# Editing an antibody Fv against a tautomerase-like protein

The target is a 4-oxalocrotonate tautomerase-like domain-containing protein from Eubacteriales. The binder is an antibody Fv, numbered sequentially along each chain.

Target sequence: MATIIGVTALPLTKEQQQLCAGVAKGVCDAFHLDINVSSMMLLPSLPPECHGPSVTDQITYFIYTAPNKPDEQKRELVKNVHDATVAVTGDRGKGKVIVIIKEHADNNVGVDGVLRLDAKKS

Starting design: VH: QVQLVQSGAEVKKPGSSVKVSCKASGGSIRDYSVSWVRQAPGQGLEWMGWISPGWVLTNYAQKFQGRVIITADESSNTAYMELNSLKSEDTAVYYCAKTAVYSDWSSNSPDVRVLDIWGQGTMVTVSS VL: DIVLTQTPLSLPVSLGDQASISCRSSQSLTYSDGTSFLHWYLQKPGQSPKLLIYKASERFSGVPDRFSGSGSGTDFTLKISRVEAEDLGVYFCSQDIHSKPPTFGAGTKLELK

Modelled complex:
């Protein structure tokens, strides 16, 4: 599974669904995951009072996933997420597209009050 | 619990189009992918494409690219498959099928996809 | 596209016989962690296909334990320990590896002698 959080100050109005679908598809294609069991959350665009000036033209994605992803898949993910973002934002997104991949072991994930390490015993 | 019910049999002339419906019950089609698979008389199964309605995403088999259009209407909980420019070799039973996904959270293993629930099938006959 | 070759294409049996159906893939369907992306469906006469076995060896809900699947890599087998009348029909293997287009074998018709 993958959990994807996107944060930006770019003024996205009608493009949010296309961006979410494109980024989620890009991540799932790279890691060979099904899009319907992955989480994609795009936060509403940050107003000026909620960010510093250095991120005005930036989009940042935090991508949480299971450990041991091959570097080749990570390279594909980074490319896919960039391409999906630019396909929506065009020149507006030429500032920076930042992708941060965080791998988490089962002892660092809880679901419905149970650590994943403990749920796999069943 | 999920059930898929398809529209009735159709007889079509070469060069025309057909649109087959697949109504889901027992859950929202927003939550899973729907595949379309066809079977010519006495033949095997051929995957045509799928739709993920919740993501508004489609994927078509290369053989059908440009002739098939797969859509969904979330308000009626119905998926559709339209096949254009029909030929006699398109005579087949057309199935819709729900995808079930099996994921492994502890490894980099790809997700496993199977077709766990199938519609009853729709016979499409193409003849002059 | 990944080609699946089933043998035999027709399998005549008597009720109570053991039956064995082979599926061979044009490339490995087994991931490095041992997971196999090979599944089995049964299509009874006049019915739509139904899932029997997934991941080579896991029985789908409600499938009797006389059905067992085995194999890895490119070679897979479905066995029926004692054939019953309700088991007659066409068996298809199928693959879904690495988001490639899914493909099916040509089918094996299990029929009475």
């Amino acid at each position: 599974m993958a959990t994807i959080i996107g944060v930006t100050a770019l003024p996205l109005t009608k493009e949010q669904q296309q961006l979410c679908a494109g980024v989620a598809k890009g991540v799932c294609d790279a890691f060979h995951l099904d899009i319907n069991v992955s989480s994609m959350m795009l936060l509403p665009s940050l107003p000026p009072e909620c960010h510093g000036p250095s991120v005005t033209d930036q989009i940042t994605y935090f991508i949480y996933t299971a450990p041991n992803k091959p570097d080749e898949q990570k390279r594909e993910l980074v490319k896919n997420v960039h391409d999906a973002t630019v396909a929506v934002t065009g020149d507006r997104g030429k500032g920076k597209v930042i992708v941060i991949i965080k791998e988490h072991a089962d002892n660092n994930v809880g679901v419905d009050g149970v650590l994943r390490l403990d749920a796999k015993k069943s | 619990q999920v059930q898929l019910v398809q529209s009735g049999a159709e007889v079509k002339k070469p060069g025309s189009s057909v649109k087959v419906s697949c109504k889901a019950s027992g859950g929202s089609i927003r939550d899973y992918s729907v595949s379309w698979v066809r079977q010519a008389p006495g033949q095997g199964l051929e995957w045509m494409g799928w739709i993920s309605p919740g993501w508004v995403l489609t994927n078509y088999a290369q053989k059908f690219q440009g002739r098939v259009i797969i859509t969904a209407d979330e308000s009626s909980n119905t998926a559709y498959m339209e096949l254009n420019s029909l030929k006699s070799e398109d005579t087949a039973v057309y199935y819709c099928a729900k995808t079930a996904v099996y994921s492994d959270w502890s490894s980099n293993s790809p997700d496993v996809r199977v077709l766990d629930i199938w519609g009853q099938g729709t016979m499409v006959t193409v003849s002059s | 596209d990944i080609v699946l070759t089933q043998t035999p294409l027709s399998l005549p049996v008597s009720l109570g016989d053991q039956a064995s159906i082979s599926c061979r893939s044009s490339q490995s369907l087994t991931y490095s962690d041992g997971t196999s992306f090979l599944h089995w469906y049964l299509q009874k006469p006049g019915q739509s296909p139904k899932l029997l076995i997934y991941k080579a060896s896991e029985r789908f809900s409600g499938v009797p334990d006389r059905f067992s699947g085995s194999g890895s890599g490119t070679d897979f087998t479905l066995k029926i320990s004692r054939v019953e009348a309700e088991d007659l029909g066409v068996y298809f293997c199928s693959q879904d590896i690495h988001s490639k287009p899914p493909t099916f074998g040509a089918g094996t018709k299990l029929e009475l002698k």

The starting design sits over the target's stretch from His32 to Val37. From CDR-H2, heavy Trp55 and Leu57 rest against a helix around target Ala21, while heavy Ser33, Ser52 and Trp55 hydrogen-bond to target Asn36. CDR-H3 runs along target His32, Leu33 and Asp34 and reaches toward Asn68 and Arg116. Light His98 touches target His32.

All structures and outcomes here are computed, with each verdict resting on a predicted interface's score rather than an experiment.

## Step 1: light Ser99 to Gln

Changing light Ser99 to Gln, in CDR-L3, gives a design predicted to bind better. Serine has no lasting contact with the target. Glutamine lies against target Asp29 and hydrogen-bonds to its backbone and to Glu76, so the longer polar side chain probably bridges a gap that serine cannot. This variant becomes the current lead.

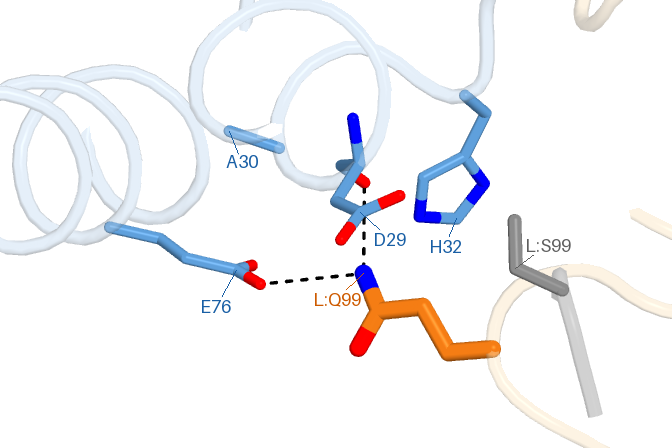
Light Ser99 to Gln near target Asp29 and Glu76, with the old binder laid onto the new pose (old side chain gray, new orange, target residues blue). Throughout, dashed lines are the polar contacts of just the one model drawn; the text follows the consensus of the predictions, so the two can differ.

## Step 2: heavy Trp55 to Leu and Arg113 to Asn

With heavy Trp55 to Leu in CDR-H2 and Arg113 to Asn in CDR-H3, the design is far inferior by the score. No reliable pose emerges. In the current lead, tryptophan covers target Ala21, Ala24, Ile35 and Met40 and hydrogen-bonds to Asn36, while arginine forms a salt bridge with Asp34. Leucine offers less surface and asparagine no charge, so either edit could be responsible.

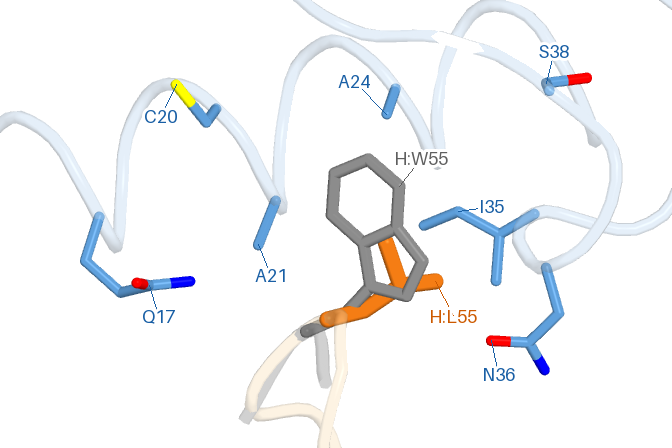
Heavy Trp55 to Leu, laid onto the earlier pose near target Ala21, Ala24, Ile35 and Asn36.

## Step 3: heavy Val101 to His and Asp111 to Arg

Two CDR-H3 edits, heavy Val101 to His and Asp111 to Arg, are together predicted to bind far worse. The variant cannot be placed with confidence. Valine normally touches target Asp34 and Val37, and aspartate hydrogen-bonds to the backbone of His32 and Asp34. Larger side chains may crowd this close approach.

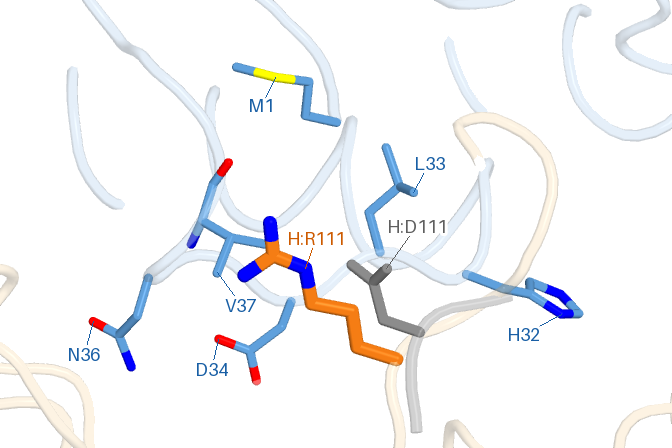
Heavy Asp111 to Arg, laid onto the earlier pose near target His32, Leu33 and Asp34.

## Step 4: heavy Leu57 to Glu and Asp111 to Tyr

Pairing heavy Leu57 to Glu with Asp111 to Tyr is far inferior by the score. The pose is again uncertain. Glutamate puts a charge where leucine meets the nonpolar target Ala21, and tyrosine adds bulk beside the His32 to Asp34 loop. Their effects cannot be separated.

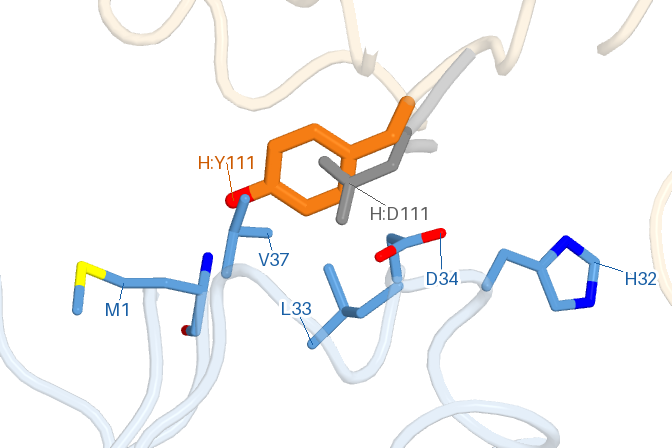
Heavy Asp111 to Tyr, laid onto the earlier pose near target His32, Leu33 and Asp34.

## Step 5: heavy Ser52 to Tyr

Heavy Ser52 to Tyr, in CDR-H2, is superior by the score. Serine's hydrogen bond to target Asn36 gives way to a ring lying across Asp34, Ile35 and Asn36, with a hydrogen bond to Asp34. That coverage seems to outweigh the lost bonds from heavy Ser33 to target Asn36 and from heavy Trp55 to the backbone of target Ile35. Tyr52 joins light Gln99 in the current lead.

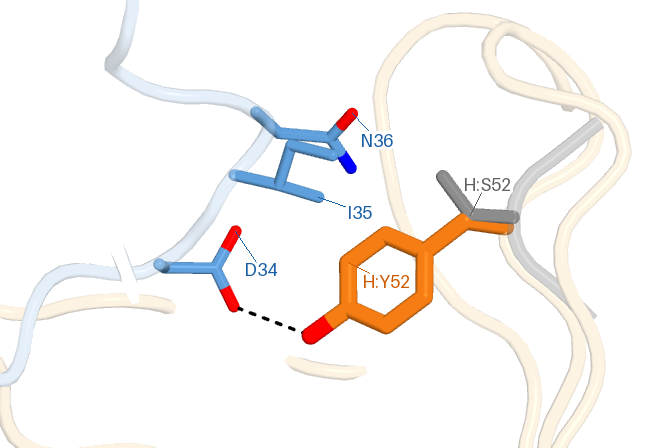
Heavy Ser52 to Tyr beside target Asp34, Ile35 and Asn36.

## Step 6: heavy Tyr52 to Val and Asn108 to Ala

The combination of heavy Tyr52 to Val and Asn108 to Ala is predicted to bind worse. Of tyrosine's contacts, valine retains only target Ile35. In CDR-H3, alanine still touches target Asn68 but gives up asparagine's hydrogen bonds to Lys69 and the Asn68 backbone. Both edits remove surface and polar groups, and either may account for the decline.

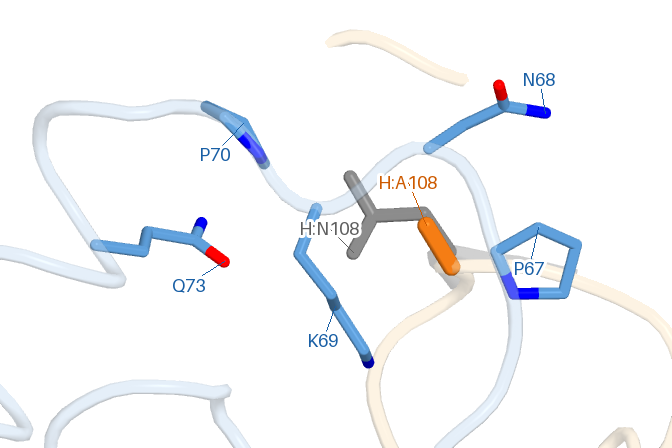
Heavy Asn108 to Ala beside target Asn68, Lys69 and Pro70.

## Step 7: heavy Asp111 to Ser and light His98 to Pro

With heavy Asp111 to Ser and light His98 to Pro, the design is predicted to bind better. Serine preserves the hydrogen bonds to the backbone of target His32 and Asp34, and removes a negative charge near Asp34, which may ease repulsion. Proline, in CDR-L3, stays against target His32 but loses histidine's bond to its backbone.

Light Tyr31 now hydrogen-bonds to target His32, and heavy Ser107 replaces Asn108 as the partner of target Asn68. Neither edit can take sole credit, and both enter the current lead.

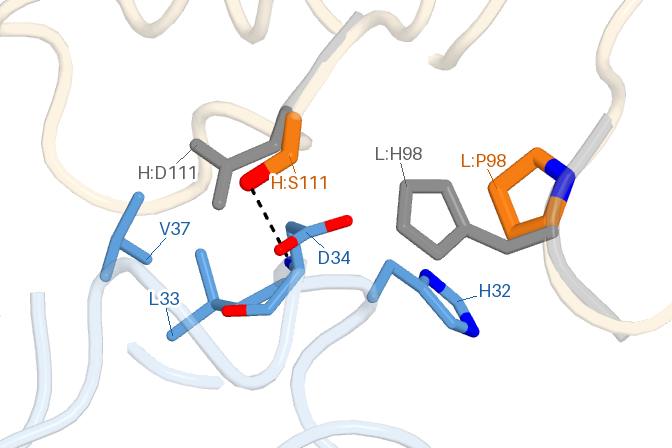
Heavy Asp111 to Ser and light His98 to Pro around target His32, Leu33 and Asp34.

## Step 8: heavy Ser107 to Asp

Heavy Ser107 to Asp, in CDR-H3, leaves the score about the same. Aspartate keeps the hydrogen bond to target Asn68 but loses touch with Pro67, while heavy Asn108 gains contact with target Lys69. Either short polar residue appears adequate, and the current lead keeps serine.

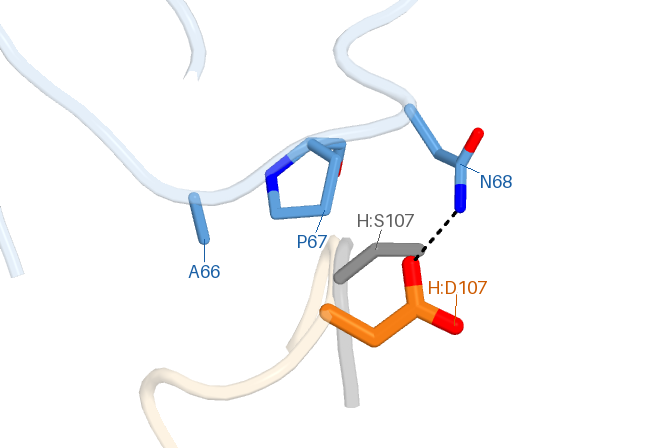
Heavy Ser107 to Asp near target Ala66, Pro67 and Asn68.

## Step 9: heavy Tyr32 to Phe

Predicted binding is essentially unchanged by heavy Tyr32 to Phe in CDR-H1. Both rings only graze target Asn36, suggesting that the hydroxyl contributes little. Tyrosine stays.

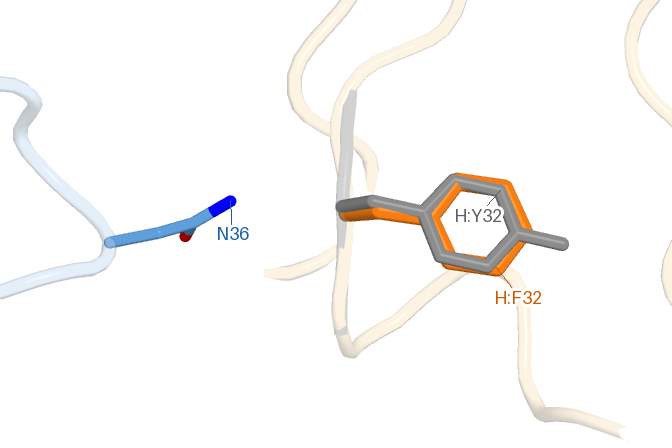
Heavy Tyr32 to Phe near target Asn36.

## Step 10: heavy Ser33 to Leu

Heavy Ser33 to Leu, also in CDR-H1, is predicted to bind far worse. Serine only brushes target Asn36, yet with leucine no dependable pose is found. The position probably has little room for a larger side chain.

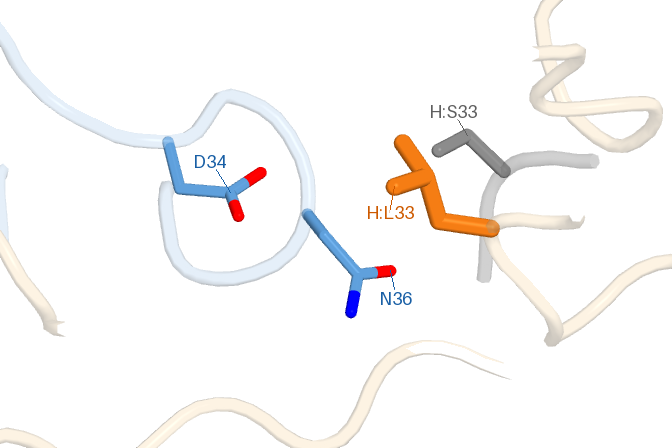
Heavy Ser33 to Leu near target Asp34 and Asn36.

## Step 11: heavy Pro110 to Leu

By the score, heavy Pro110 to Leu in CDR-H3 is far inferior. Proline has only glancing contact with target His32, as leucine does with Phe31 and His32. The pose shifts, however, and light Tyr31 loses its hydrogen bonds to target His32 and Gln73, as does heavy Ser107 to target Asn68. Proline's constrained backbone may hold the loop in shape.

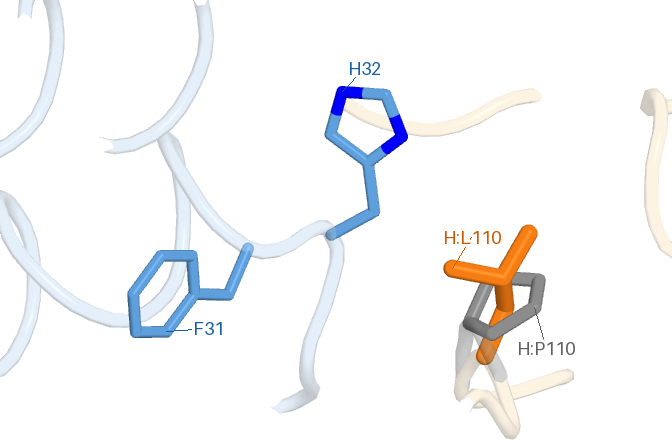
Heavy Pro110 to Leu near target Phe31 and His32.

## Step 12: heavy Ser33 to His

The design with heavy Ser33 to His is predicted to bind far worse. Histidine gains a hydrogen bond to target Asp34, but heavy Tyr52 loses its hold on that residue and bonds to target Asn36 instead. Heavy Trp55 also leaves target Ala24. As with leucine, added bulk seems to be the problem, even though a new bond forms.

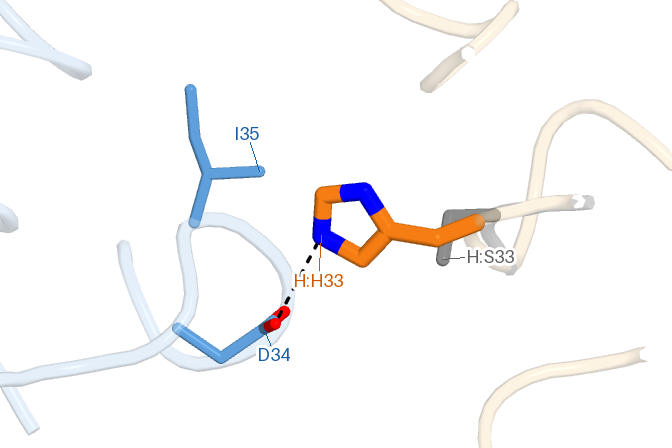
Heavy Ser33 to His near target Asp34 and Ile35.

## Step 13: heavy Tyr52 to Asp and light Gln99 to Thr

Heavy Tyr52 to Asp with light Gln99 to Thr is far inferior by the score. The resulting pose is unreliable. Aspartate replaces the ring with a negative charge beside target Asp34, and threonine is probably too short to span target Asp29 and Glu76. Either loss could matter.

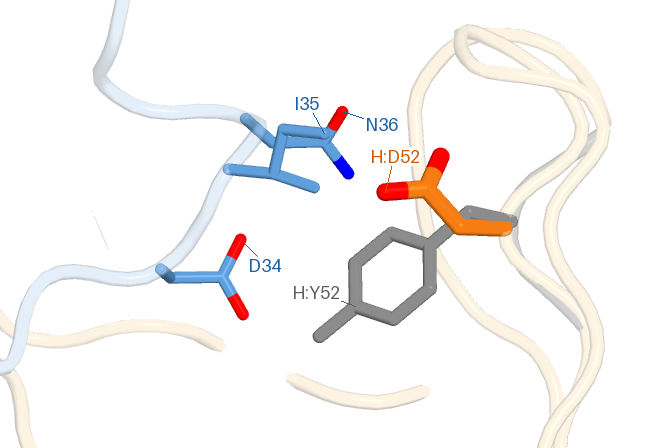
Heavy Tyr52 to Asp, laid onto the earlier pose near target Asp34, Ile35 and Asn36.

## Step 14: heavy Trp105 to Tyr and light Tyr31 to Glu

Combining heavy Trp105 to Tyr in CDR-H3 with light Tyr31 to Glu in CDR-L1 gives a design predicted to bind far worse. It finds no convincing placement. In the current lead, tryptophan rests against target Asp106, Arg116 and Ala119, and light Tyr31 hydrogen-bonds to target His32 and Gln73. One aromatic surface shrinks and the other disappears, so the cause remains ambiguous.

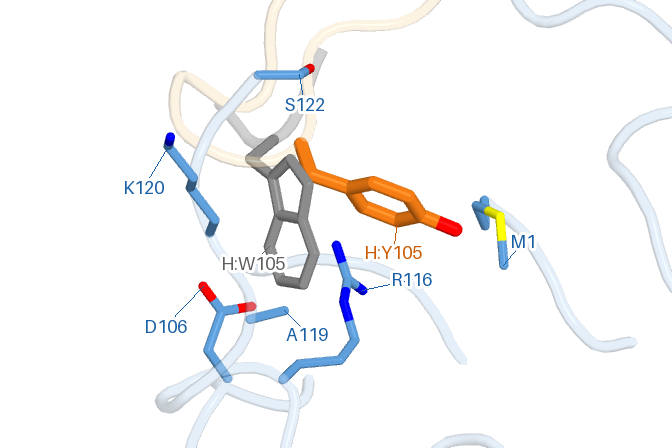
Heavy Trp105 to Tyr, laid onto the earlier pose near target Asp106, Arg116 and Ala119.

## Step 15: heavy Ser107 to Glu and Ser111 to Trp

The score rates heavy Ser107 to Glu with Ser111 to Trp as far inferior. Glutamate loses serine's contacts with target Pro67 and Asn68. Tryptophan retains the main-chain bond to target His32 but loses the bond to the Asp34 backbone. Both side chains may be too large, although neither is tested alone.

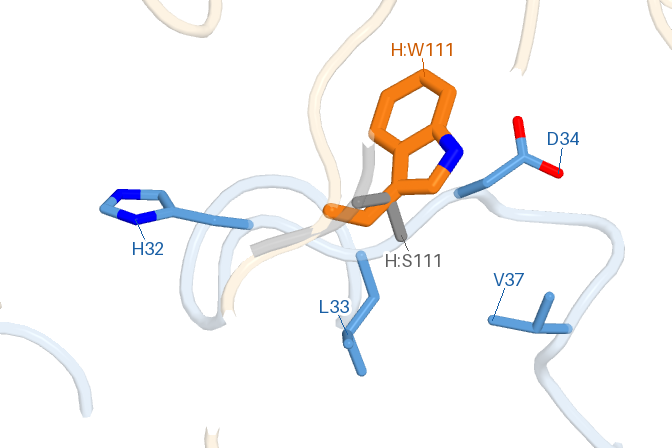
Heavy Ser111 to Trp beside target His32, Leu33 and Asp34.

## Step 16: heavy Gly54 to Asn and Arg113 to Pro

Together, heavy Gly54 to Asn and Arg113 to Pro are predicted to bind worse. Position 54, in CDR-H2, only skims target Gln17 before and after. Proline gives up arginine's salt bridge with target Asp34, and the bonds from heavy Ser107 to target Asn68 and light Gln99 to target Glu76 also vanish. The missing charge is a plausible cause, but both edits also restrict the backbone.

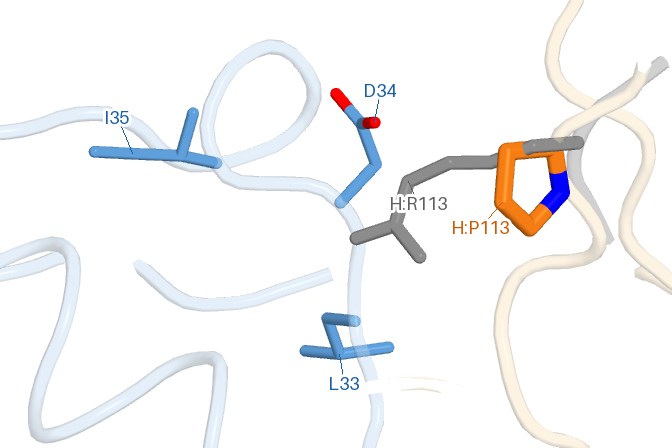
Heavy Arg113 to Pro near target Leu33, Asp34 and Ile35.

## Step 17: heavy Tyr52 to Leu

Heavy Tyr52 to Leu is far inferior by the score. No trustworthy pose remains. Leucine has neither the flat ring that covers target Asp34 to Asn36 nor the hydroxyl to bond with Asp34. Since the original serine also supports a pose, hydrogen bonding may matter here alongside shape.

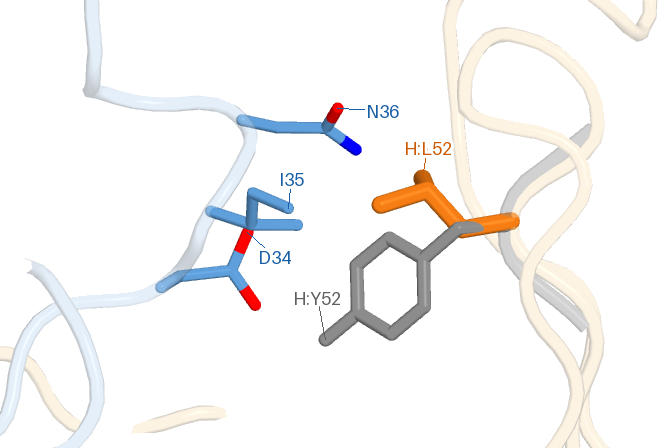
Heavy Tyr52 to Leu, laid onto the earlier pose near target Asp34, Ile35 and Asn36.

## The resulting design

The best design is that of step 7, carrying heavy Ser52 to Tyr, heavy Asp111 to Ser, light His98 to Pro and light Ser99 to Gln. It is predicted to bind far better than the start, and its modelled interface is moderately confident.

Final design: VH: QVQLVQSGAEVKKPGSSVKVSCKASGGSIRDYSVSWVRQAPGQGLEWMGWIYPGWVLTNYAQKFQGRVIITADESSNTAYMELNSLKSEDTAVYYCAKTAVYSDWSSNSPSVRVLDIWGQGTMVTVSS VL: DIVLTQTPLSLPVSLGDQASISCRSSQSLTYSDGTSFLHWYLQKPGQSPKLLIYKASERFSGVPDRFSGSGSGTDFTLKISRVEAEDLGVYFCSQDIPQKPPTFGAGTKLELK

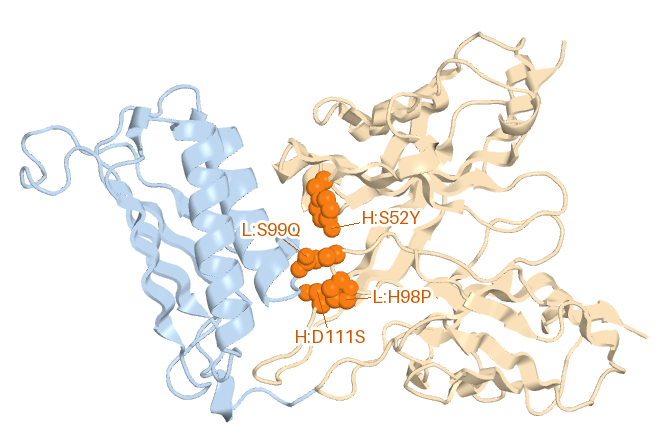
The whole final complex, target pale blue and binder pale orange, with side chains that differ from the start as orange spheres.

## What this target wants

The predictions favor a close fit around target His32 to Asn36. Target Asp34 is met by a hydrogen-bonding aromatic at heavy 52, a small polar residue against its backbone at heavy 111, and a positive charge at heavy 113. A long, neutral polar side chain at light 99 reaches target Asp29 and Glu76, while serine or aspartate at heavy 107 suits target Asn68.

Heavy Trp55 and Leu57 cover the helix around target Ala21, heavy Trp105 meets target Arg116, and light Tyr31 and Pro98 flank target His32. Support for these choices, as for those at heavy 111 and 113, comes from modelled contacts and paired edits.

The clearest things to avoid are bulk at heavy 33, leucine at heavy 52 and leucine in place of heavy Pro110. Large side chains at heavy 111 are also suspect. Heavy Ser33 and Pro110 show that a residue with little target contact can still be important to the predicted fit.